Client: What surface of the target does this antibody Fv cover?

Consultant: An arginine-rich patch on the UPF0102 protein SAMN02745823_00132 from Bacillota, formed by helices, strands and a loop bearing an arginine and a tyrosine. Every structure and binding effect here is computed, not measured.

Client: Here is the target: MNTKIQGRWGEALALDYLRRKKYEAVGMGYRTRYGEIDLIVKNREFIVFAEVKLRKSDKFAQAREFVDRSKQERLRKTAALWLCEHETALQPRFDVIEIYAPYGTETRLPTINHIENAF

And the starting design: VH: EVQLVESGGGLVQPGRSLRLSCTASGFTPDYNWPSWVRQAPGKGLEWVAEIYDEDGEYHTEYAESVKGRFTISRDDSKSIVYLQMNSLRTEDTALYYCTRYGSGSDSDDDDSPIDMEVWGKGTTVTVSS VL: DIQMTQSPSSVSASVGDRVTITCRASQSIKKVINWYQQKPGKAPKLLIYANSFLESGVPSRFSGSGSGTDFTLTISSLQPEDFASYFCQQLYEYPYTFGGGTKVEME

The two are predicted to dock like this:
Amino acid sequence: MNTKIQGRWGEALALDYLRRKKYEAVGMGYRTRYGEIDLIVKNREFIVFAEVKLRKSDKFAQAREFVDRSKQERLRKTAALWLCEHETALQPRFDVIEIYAPYGTETRLPTINHIENAF
Amino acid sequence: EVQLVESGGGLVQPGRSLRLSCTASGFTPDYNWPSWVRQAPGKGLEWVAEIYDEDGEYHTEYAESVKGRFTISRDDSKSIVYLQMNSLRTEDTALYYCTRYGSGSDSDDDDSPIDMEVWGKGTTVTVSS
Amino acid sequence: DIQMTQSPSSVSASVGDRVTITCRASQSIKKVINWYQQKPGKAPKLLIYANSFLESGVPSRFSGSGSGTDFTLTISSLQPEDFASYFCQQLYEYPYTFGGGTKVEME
Repeated sequence: MNTKIQGRWGEALALDYLRRKKYEAVGMGYRTRYGEIDLIVKNREFIVFAEVKLRKSDKFAQAREFVDRSKQERLRKTAALWLCEHETALQPRFDVIEIYAPYGTETRLPTINHIENAF
Repeated sequence: EVQLVESGGGLVQPGRSLRLSCTASGFTPDYNWPSWVRQAPGKGLEWVAEIYDEDGEYHTEYAESVKGRFTISRDDSKSIVYLQMNSLRTEDTALYYCTRYGSGSDSDDDDSPIDMEVWGKGTTVTVSS
Repeated sequence: DIQMTQSPSSVSASVGDRVTITCRASQSIKKVINWYQQKPGKAPKLLIYANSFLESGVPSRFSGSGSGTDFTLTISSLQPEDFASYFCQQLYEYPYTFGGGTKVEME
């Protein structure tokens, strides 16, 4: 299956999950010279920069194992640019949304592990 | 570690063309926006061009001073970025750097890869009659 | 194009001095500004991104501040390795223009 199609499917699932948790969508696929942020959402307290990870296994993993230090640095710099362009009083937070989909887009009941303040 | 090596510079007459190449070694990130920056002898830095990916397509941006004369392009299969320079002028005389963001060249401590802005050593273009 | 006017063009200073370099943008760039250090014969090195964030490995004596059109780079206590040229760059909109540079030299 096309990995780009699976990635967009995963991001849509994560966004739907976050909207159900009362987050408002602010942006998707925000790109800069430093990197890309999959999702940007907010609530009354936080502006959240979320990384979406699609997995075939339902085994839990720590956020550090799925977002290495190089990716974390790129996310931080990219978020810093977004914050420079979009001033806000909201507290920045970095989250990881793990989606367990053993059959990819054919998975009927994918499960989501939301790791708040992952790094 | 990412190392960038520019090549293709030289001495040319006004109106001629050159093609610069920027070859990356040790490249590991799947995301990057290569740029060209130049520095005339004894002068400051001038941003020249950038090529970036948006929605699965490459887009390009240029400094006004080079629009219509220079073309940036990339060949990802070879990890090479090009700058095709046509209709060269004396004011194009400069040291040309290629730069991009990626895993840094801190070879002393590699347990934790460091993402940083990486610059090559530059290649000299001299446009003189 | 956004013009970046950097001042002073040079400054003579001694080790231990506080050095302040300014950049003025021709229109608001919010906080989307980088600062670079360049030593003779070397490529530029990023010091500060997004106005006030230090690049990895950059000493805390370097700081950036400002918003809108007026920005400063400050070296709180100049060290021997800080004698170099410094450049600002706006990354708010293409083309990503640089300031003219400031040479910090030994007095």

Numbering runs sequentially along each chain, without an antibody scheme. Round one is heavy-chain Y101D. The tyrosine rests against target Tyr34, Arg74 and Lys77, hydrogen-bonding to the lysine. Does the change favour binding or disfavour it?

Consultant: Disfavours it, by prediction. No reliable pose emerges, but a small carboxylate probably cannot replace the ring's packing, even among positive neighbours. The starting design remains the template, meaning the best so far, on which each round builds.

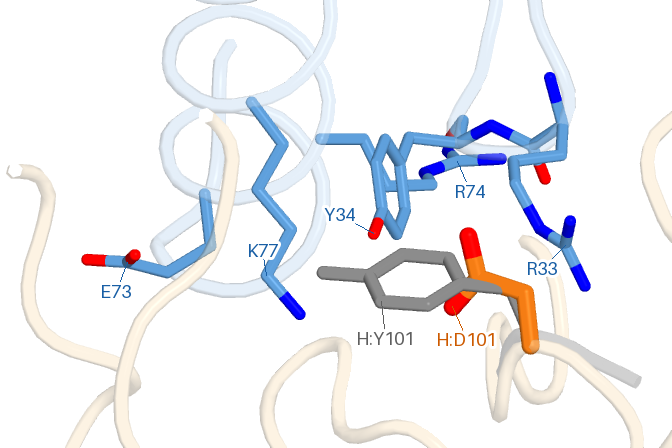
Heavy-chain Y101D near target Tyr34, Arg74 and Lys77, with the old side chain gray, the new orange and target residues blue. Only one of the repeated predictions is pictured each time, with dashes for its possible hydrogen bonds; the text counts only contacts that most of the models share.

Client: Heavy-chain Glu117 forms a salt bridge with target Arg33. Should I worry that E117D might wreck binding?

Consultant: Yes, binding is predicted to worsen. The geometry is uncertain, but aspartate is one carbon shorter and may struggle to reach the arginine.

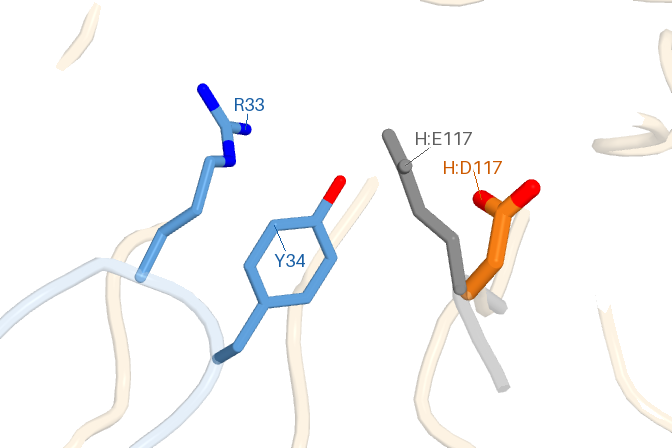
Heavy-chain E117D beside target Arg33 and Tyr34.

Client: Heavy-chain Ser112 hydrogen-bonds to target Arg69. True or false: the S112Y variant binds less tightly than the template.

Consultant: False; predicted binding is roughly equal, so the template stays. The tyrosine finds no lasting contact, suggesting that the serine's bond contributes little.

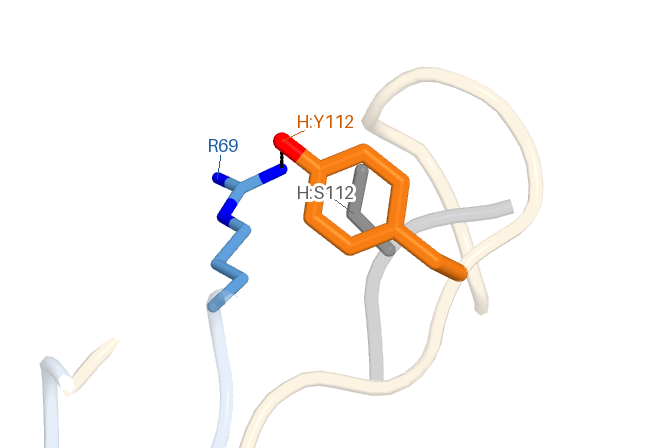
Heavy-chain S112Y beside target Arg69.

Client: Round four pairs heavy-chain Y101W with light-chain V32Y. The tyrosine contacts target Tyr34, Arg74 and Lys77, and the valine meets target Cys84 and Glu85. In which direction does the pair push binding?

Consultant: Downward, in the prediction, with no dependable pose. Both replacements are larger and could crowd the interface, but neither can be blamed individually.

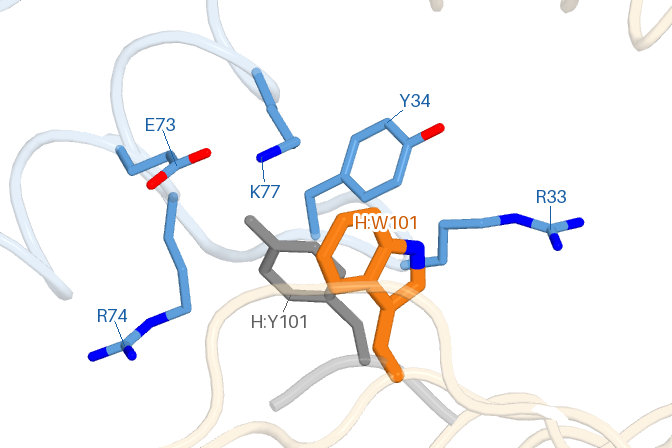
Heavy-chain Y101W near target Tyr34, Arg74 and Lys77.

Client: Heavy-chain Pro29, in CDR-H1, lies against target Arg74. Tell me what P29D does to affinity.

Consultant: Raises it, as modelled, and this becomes the template. The aspartate forms a salt bridge with Arg74, which also gains a hydrogen bond from heavy-chain Ser103, while light-chain Leu91 loses contact with target Arg33. Giving the arginine a charged partner, which proline cannot be, probably explains the gain.

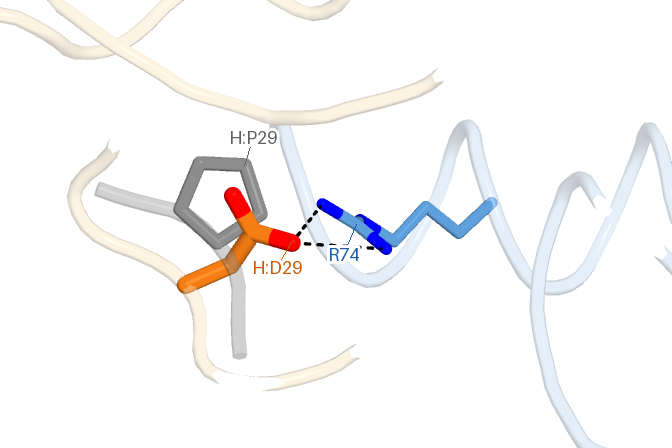
Heavy-chain P29D beside target Arg74.

Client: Heavy-chain Y101F removes the hydroxyl from the tyrosine that hydrogen-bonds to target Lys77. Does that favour binding or disfavour it?

Consultant: Neither, it seems from the prediction, and the template keeps tyrosine. Phenylalanine still lies against target Tyr34, Arg74 and Lys77, though heavy-chain Asp115 loses its salt bridge to Arg74. The ring apparently matters more than the hydroxyl.

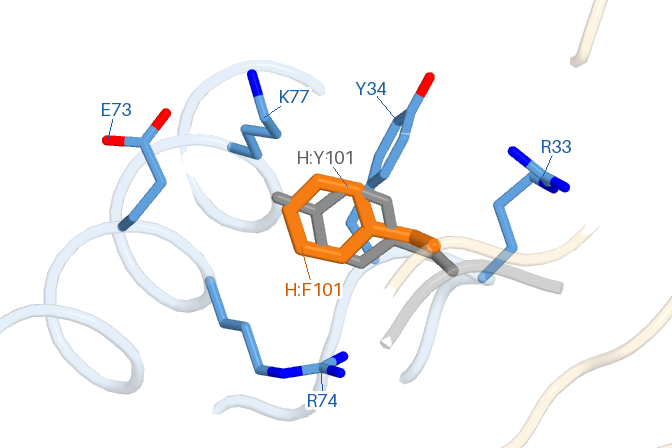
Heavy-chain Y101F near target Tyr34, Arg74 and Lys77.

Client: Heavy-chain Y101L puts leucine in place of that same ring. I'm worried it might wreck binding. Should I be?

Consultant: Yes, binding is expected to weaken. Leucine touches target Tyr34 and Arg74 and makes a backbone hydrogen bond to the arginine, but loses target Lys77. Taken together, the variants suggest that this site suits a flat, six-membered aromatic ring.

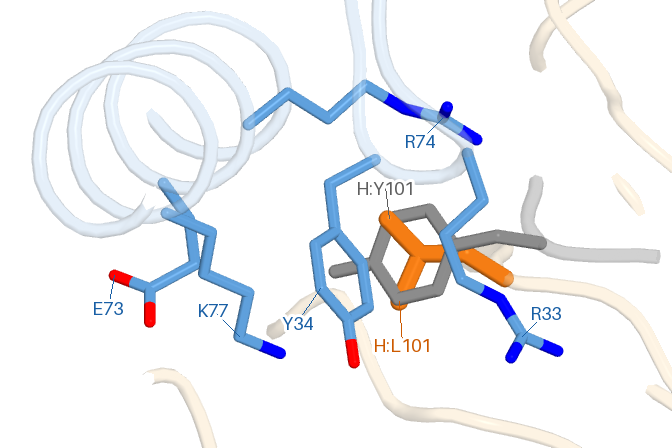
Heavy-chain Y101L near target Tyr34, Arg74 and Lys77.

Client: Round eight combines heavy-chain D29Y and W33S. The aspartate pairs with target Arg74, and the tryptophan covers target Arg31, Thr32 and Arg33. True or false: this variant binds less tightly than the template.

Consultant: True, it is predicted to bind far less tightly. Its placement is unresolved. Removing both a salt bridge and a broad aromatic surface is a plausible cause, though their shares cannot be separated.

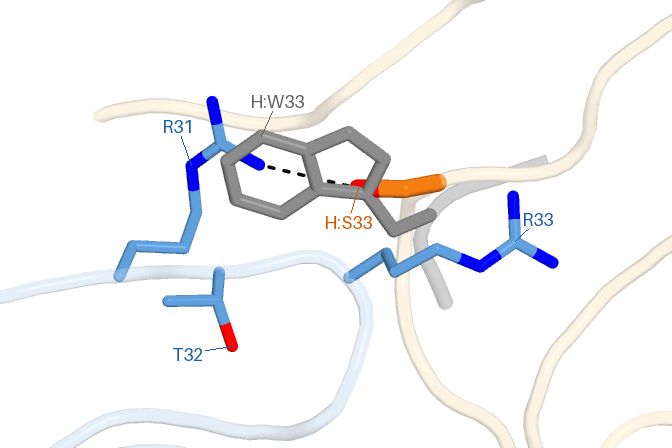
Heavy-chain W33S beside target Arg31, Thr32 and Arg33.

Client: Next come heavy-chain D115H and light-chain S56N. The aspartate touches target Ser70 and Glu73, hydrogen-bonds to the former and forms a salt bridge with target Arg74. Light-chain Ser56 has no stable contact. In which direction do they push binding?

Consultant: Upward, by prediction, and both enter the template. The histidine rests against Ser70 and Glu73, while the asparagine only grazes Glu73. Arg74 loses that salt bridge and its bond to heavy-chain Ser103, but gains packing and a backbone hydrogen bond from heavy-chain Tyr31. Heavy-chain Asp55 also reaches target Lys4. Removing a negative charge beside Glu73 may help, although neither change is isolated.

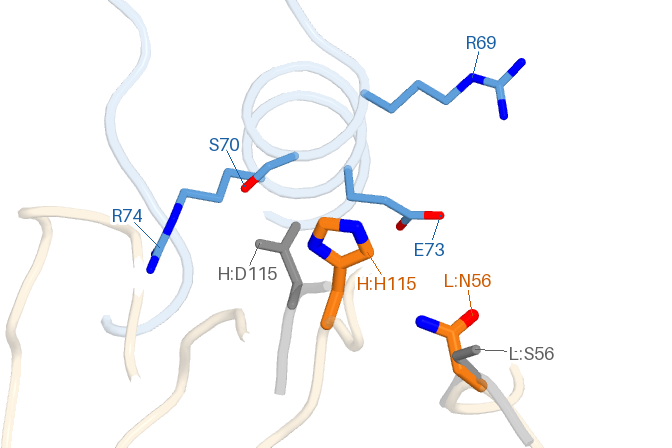
Heavy-chain D115H and light-chain S56N near target Ser70, Glu73 and Arg74.

Client: Light-chain Lys30 lies against target Glu85 and hydrogen-bonds to its backbone. Tell me what K30Y does to affinity.

Consultant: Lowers it, as computed. Tyrosine still touches Glu85 but lacks the hydrogen bond, and light-chain Tyr49 loses contact with target Tyr34. The flexible lysine's amino group may be what this spot needs.

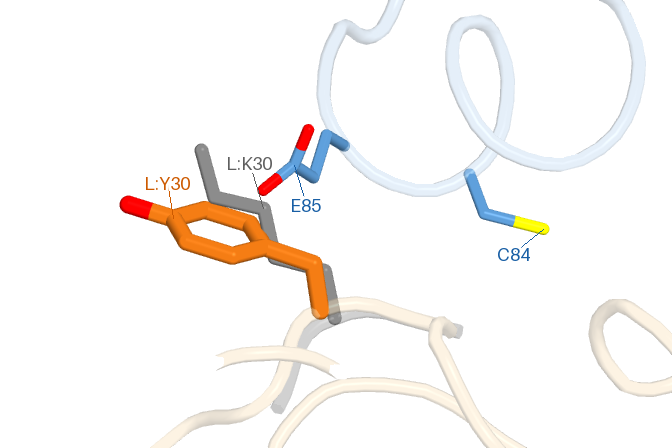
Light-chain K30Y beside target Cys84 and Glu85.

Client: Light-chain K30R exchanges that lysine at target Glu85 for another positive residue. Does it favour binding or disfavour it?

Consultant: Disfavours it, according to the prediction. Arginine also touches Glu85 without the backbone bond, and the same light-chain Tyr49 contact disappears. Charge alone seems insufficient; lysine's shape probably counts too.

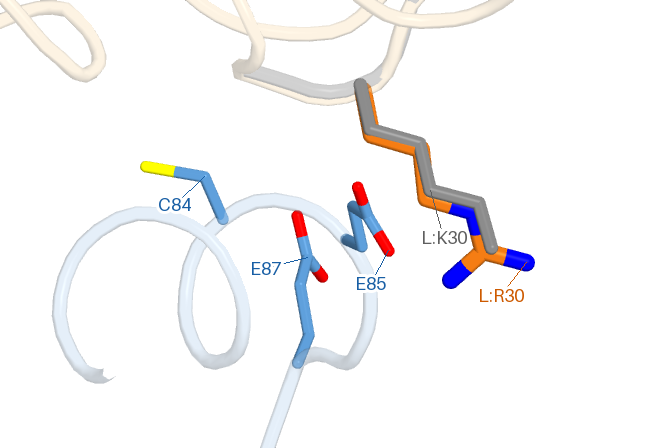
Light-chain K30R beside target Cys84, Glu85 and Glu87.

Client: Heavy-chain D29P and H115D restore two starting residues. Currently the aspartate pairs with target Arg74, and the histidine meets target Ser70 and Glu73. Should I worry about binding?

Consultant: Yes, it is predicted to worsen greatly. Proline holds no consistent contact. Heavy-chain Asp115 regains its bonds to Ser70 and Arg74, but heavy-chain Tyr31 loses Arg74 and a hydrogen bond to the backbone of target Gly35. Contacts gained at target Arg31 and Lys77 apparently don't compensate. The acid seems better placed at heavy-chain position 29 than at 115, though both change together here.

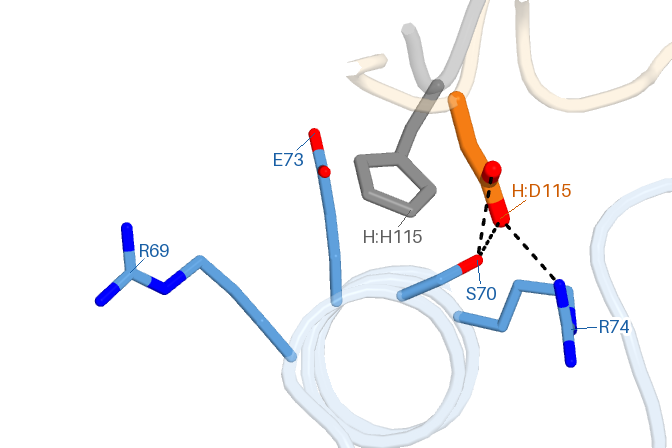
Heavy-chain H115D near target Ser70, Glu73 and Arg74.

Client: Light-chain Gln89 just brushes target Arg33. True or false: the Q89W variant binds less tightly than the template.

Consultant: False; modelled binding is about equal, and glutamine stays. Tryptophan settles against Arg33, but light-chain Leu91 loses that arginine and light-chain Tyr49 loses target Tyr34. The gain and losses may cancel.

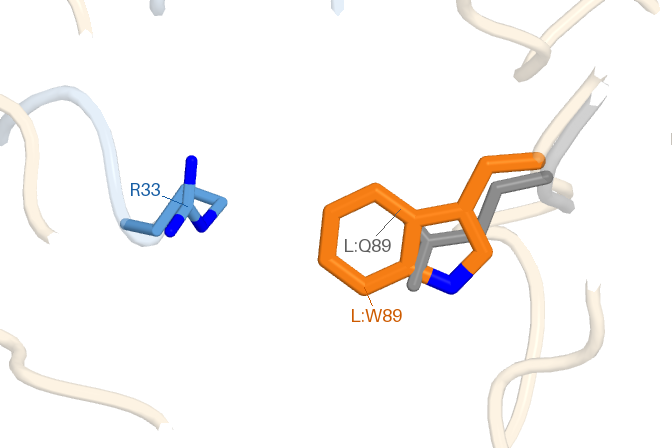
Light-chain Q89W beside target Arg33.

Client: Light-chain Phe53, in CDR-L2, sits against Ala80 on a target helix. In which direction does F53N push binding?

Consultant: Upward, in the prediction, making this the template. Asparagine scarcely reaches Ala80, and heavy-chain Asp55 loses target Lys4, so the contacts don't explain the improvement.

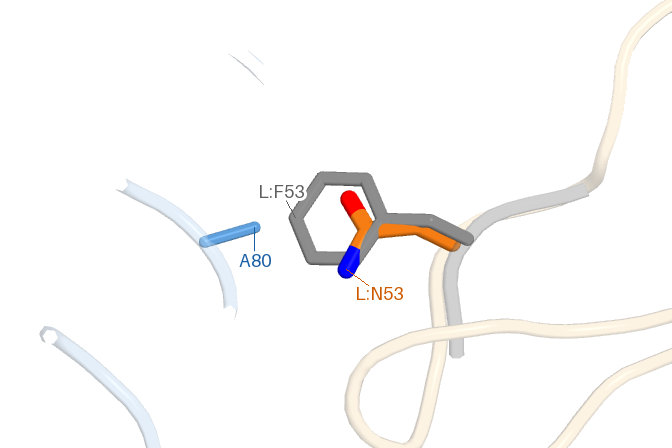
Light-chain F53N beside target Ala80.

Client: Which design ranks highest overall?

Consultant: The one carrying heavy-chain P29D and D115H with light-chain S56N and F53N. It is predicted to bind far better than the start, with a confidently modelled interface. Its sequence is: VH: EVQLVESGGGLVQPGRSLRLSCTASGFTDDYNWPSWVRQAPGKGLEWVAEIYDEDGEYHTEYAESVKGRFTISRDDSKSIVYLQMNSLRTEDTALYYCTRYGSGSDSDDDDSPIHMEVWGKGTTVTVSS VL: DIQMTQSPSSVSASVGDRVTITCRASQSIKKVINWYQQKPGKAPKLLIYANSNLENGVPSRFSGSGSGTDFTLTISSLQPEDFASYFCQQLYEYPYTFGGGTKVEME

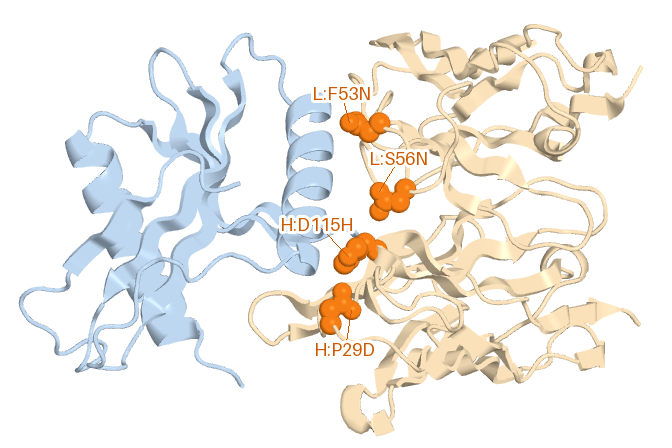
The whole final complex, with the target pale blue, the binder pale orange and side chains differing from the start as orange spheres.

Client: So what does this target want from a binder?

Consultant: The predictions favour well-placed acids facing its arginines. Heavy-chain Asp29 pairs with target Arg74, heavy-chain Glu50 and Glu117 with target Arg33, and heavy-chain Asp55 with target Arg8 and Arg31. They also favour aromatic packing: heavy-chain Tyr31 and Trp33 cover the target's loop and adjoining strands, and heavy-chain position 101 takes tyrosine or phenylalanine against target Tyr34, Arg74 and Lys77.

Along the helices, they prefer heavy-chain His115 together with light-chain Asn56 near target Glu73, and asparagine over phenylalanine at light-chain position 53. Light-chain Lys30 is the preferred partner for target Glu85, although its hydrogen bond is absent from the final model.

Avoid shortening heavy-chain Glu117, putting aspartate or leucine at heavy-chain position 101, or replacing light-chain Lys30 with tyrosine or arginine. Heavy-chain Y101W with light-chain V32Y, and heavy-chain D29Y with W33S, are disfavoured as pairs. Even when a change preserves charge, predicted binding appears to depend on the side chain's reach and shape.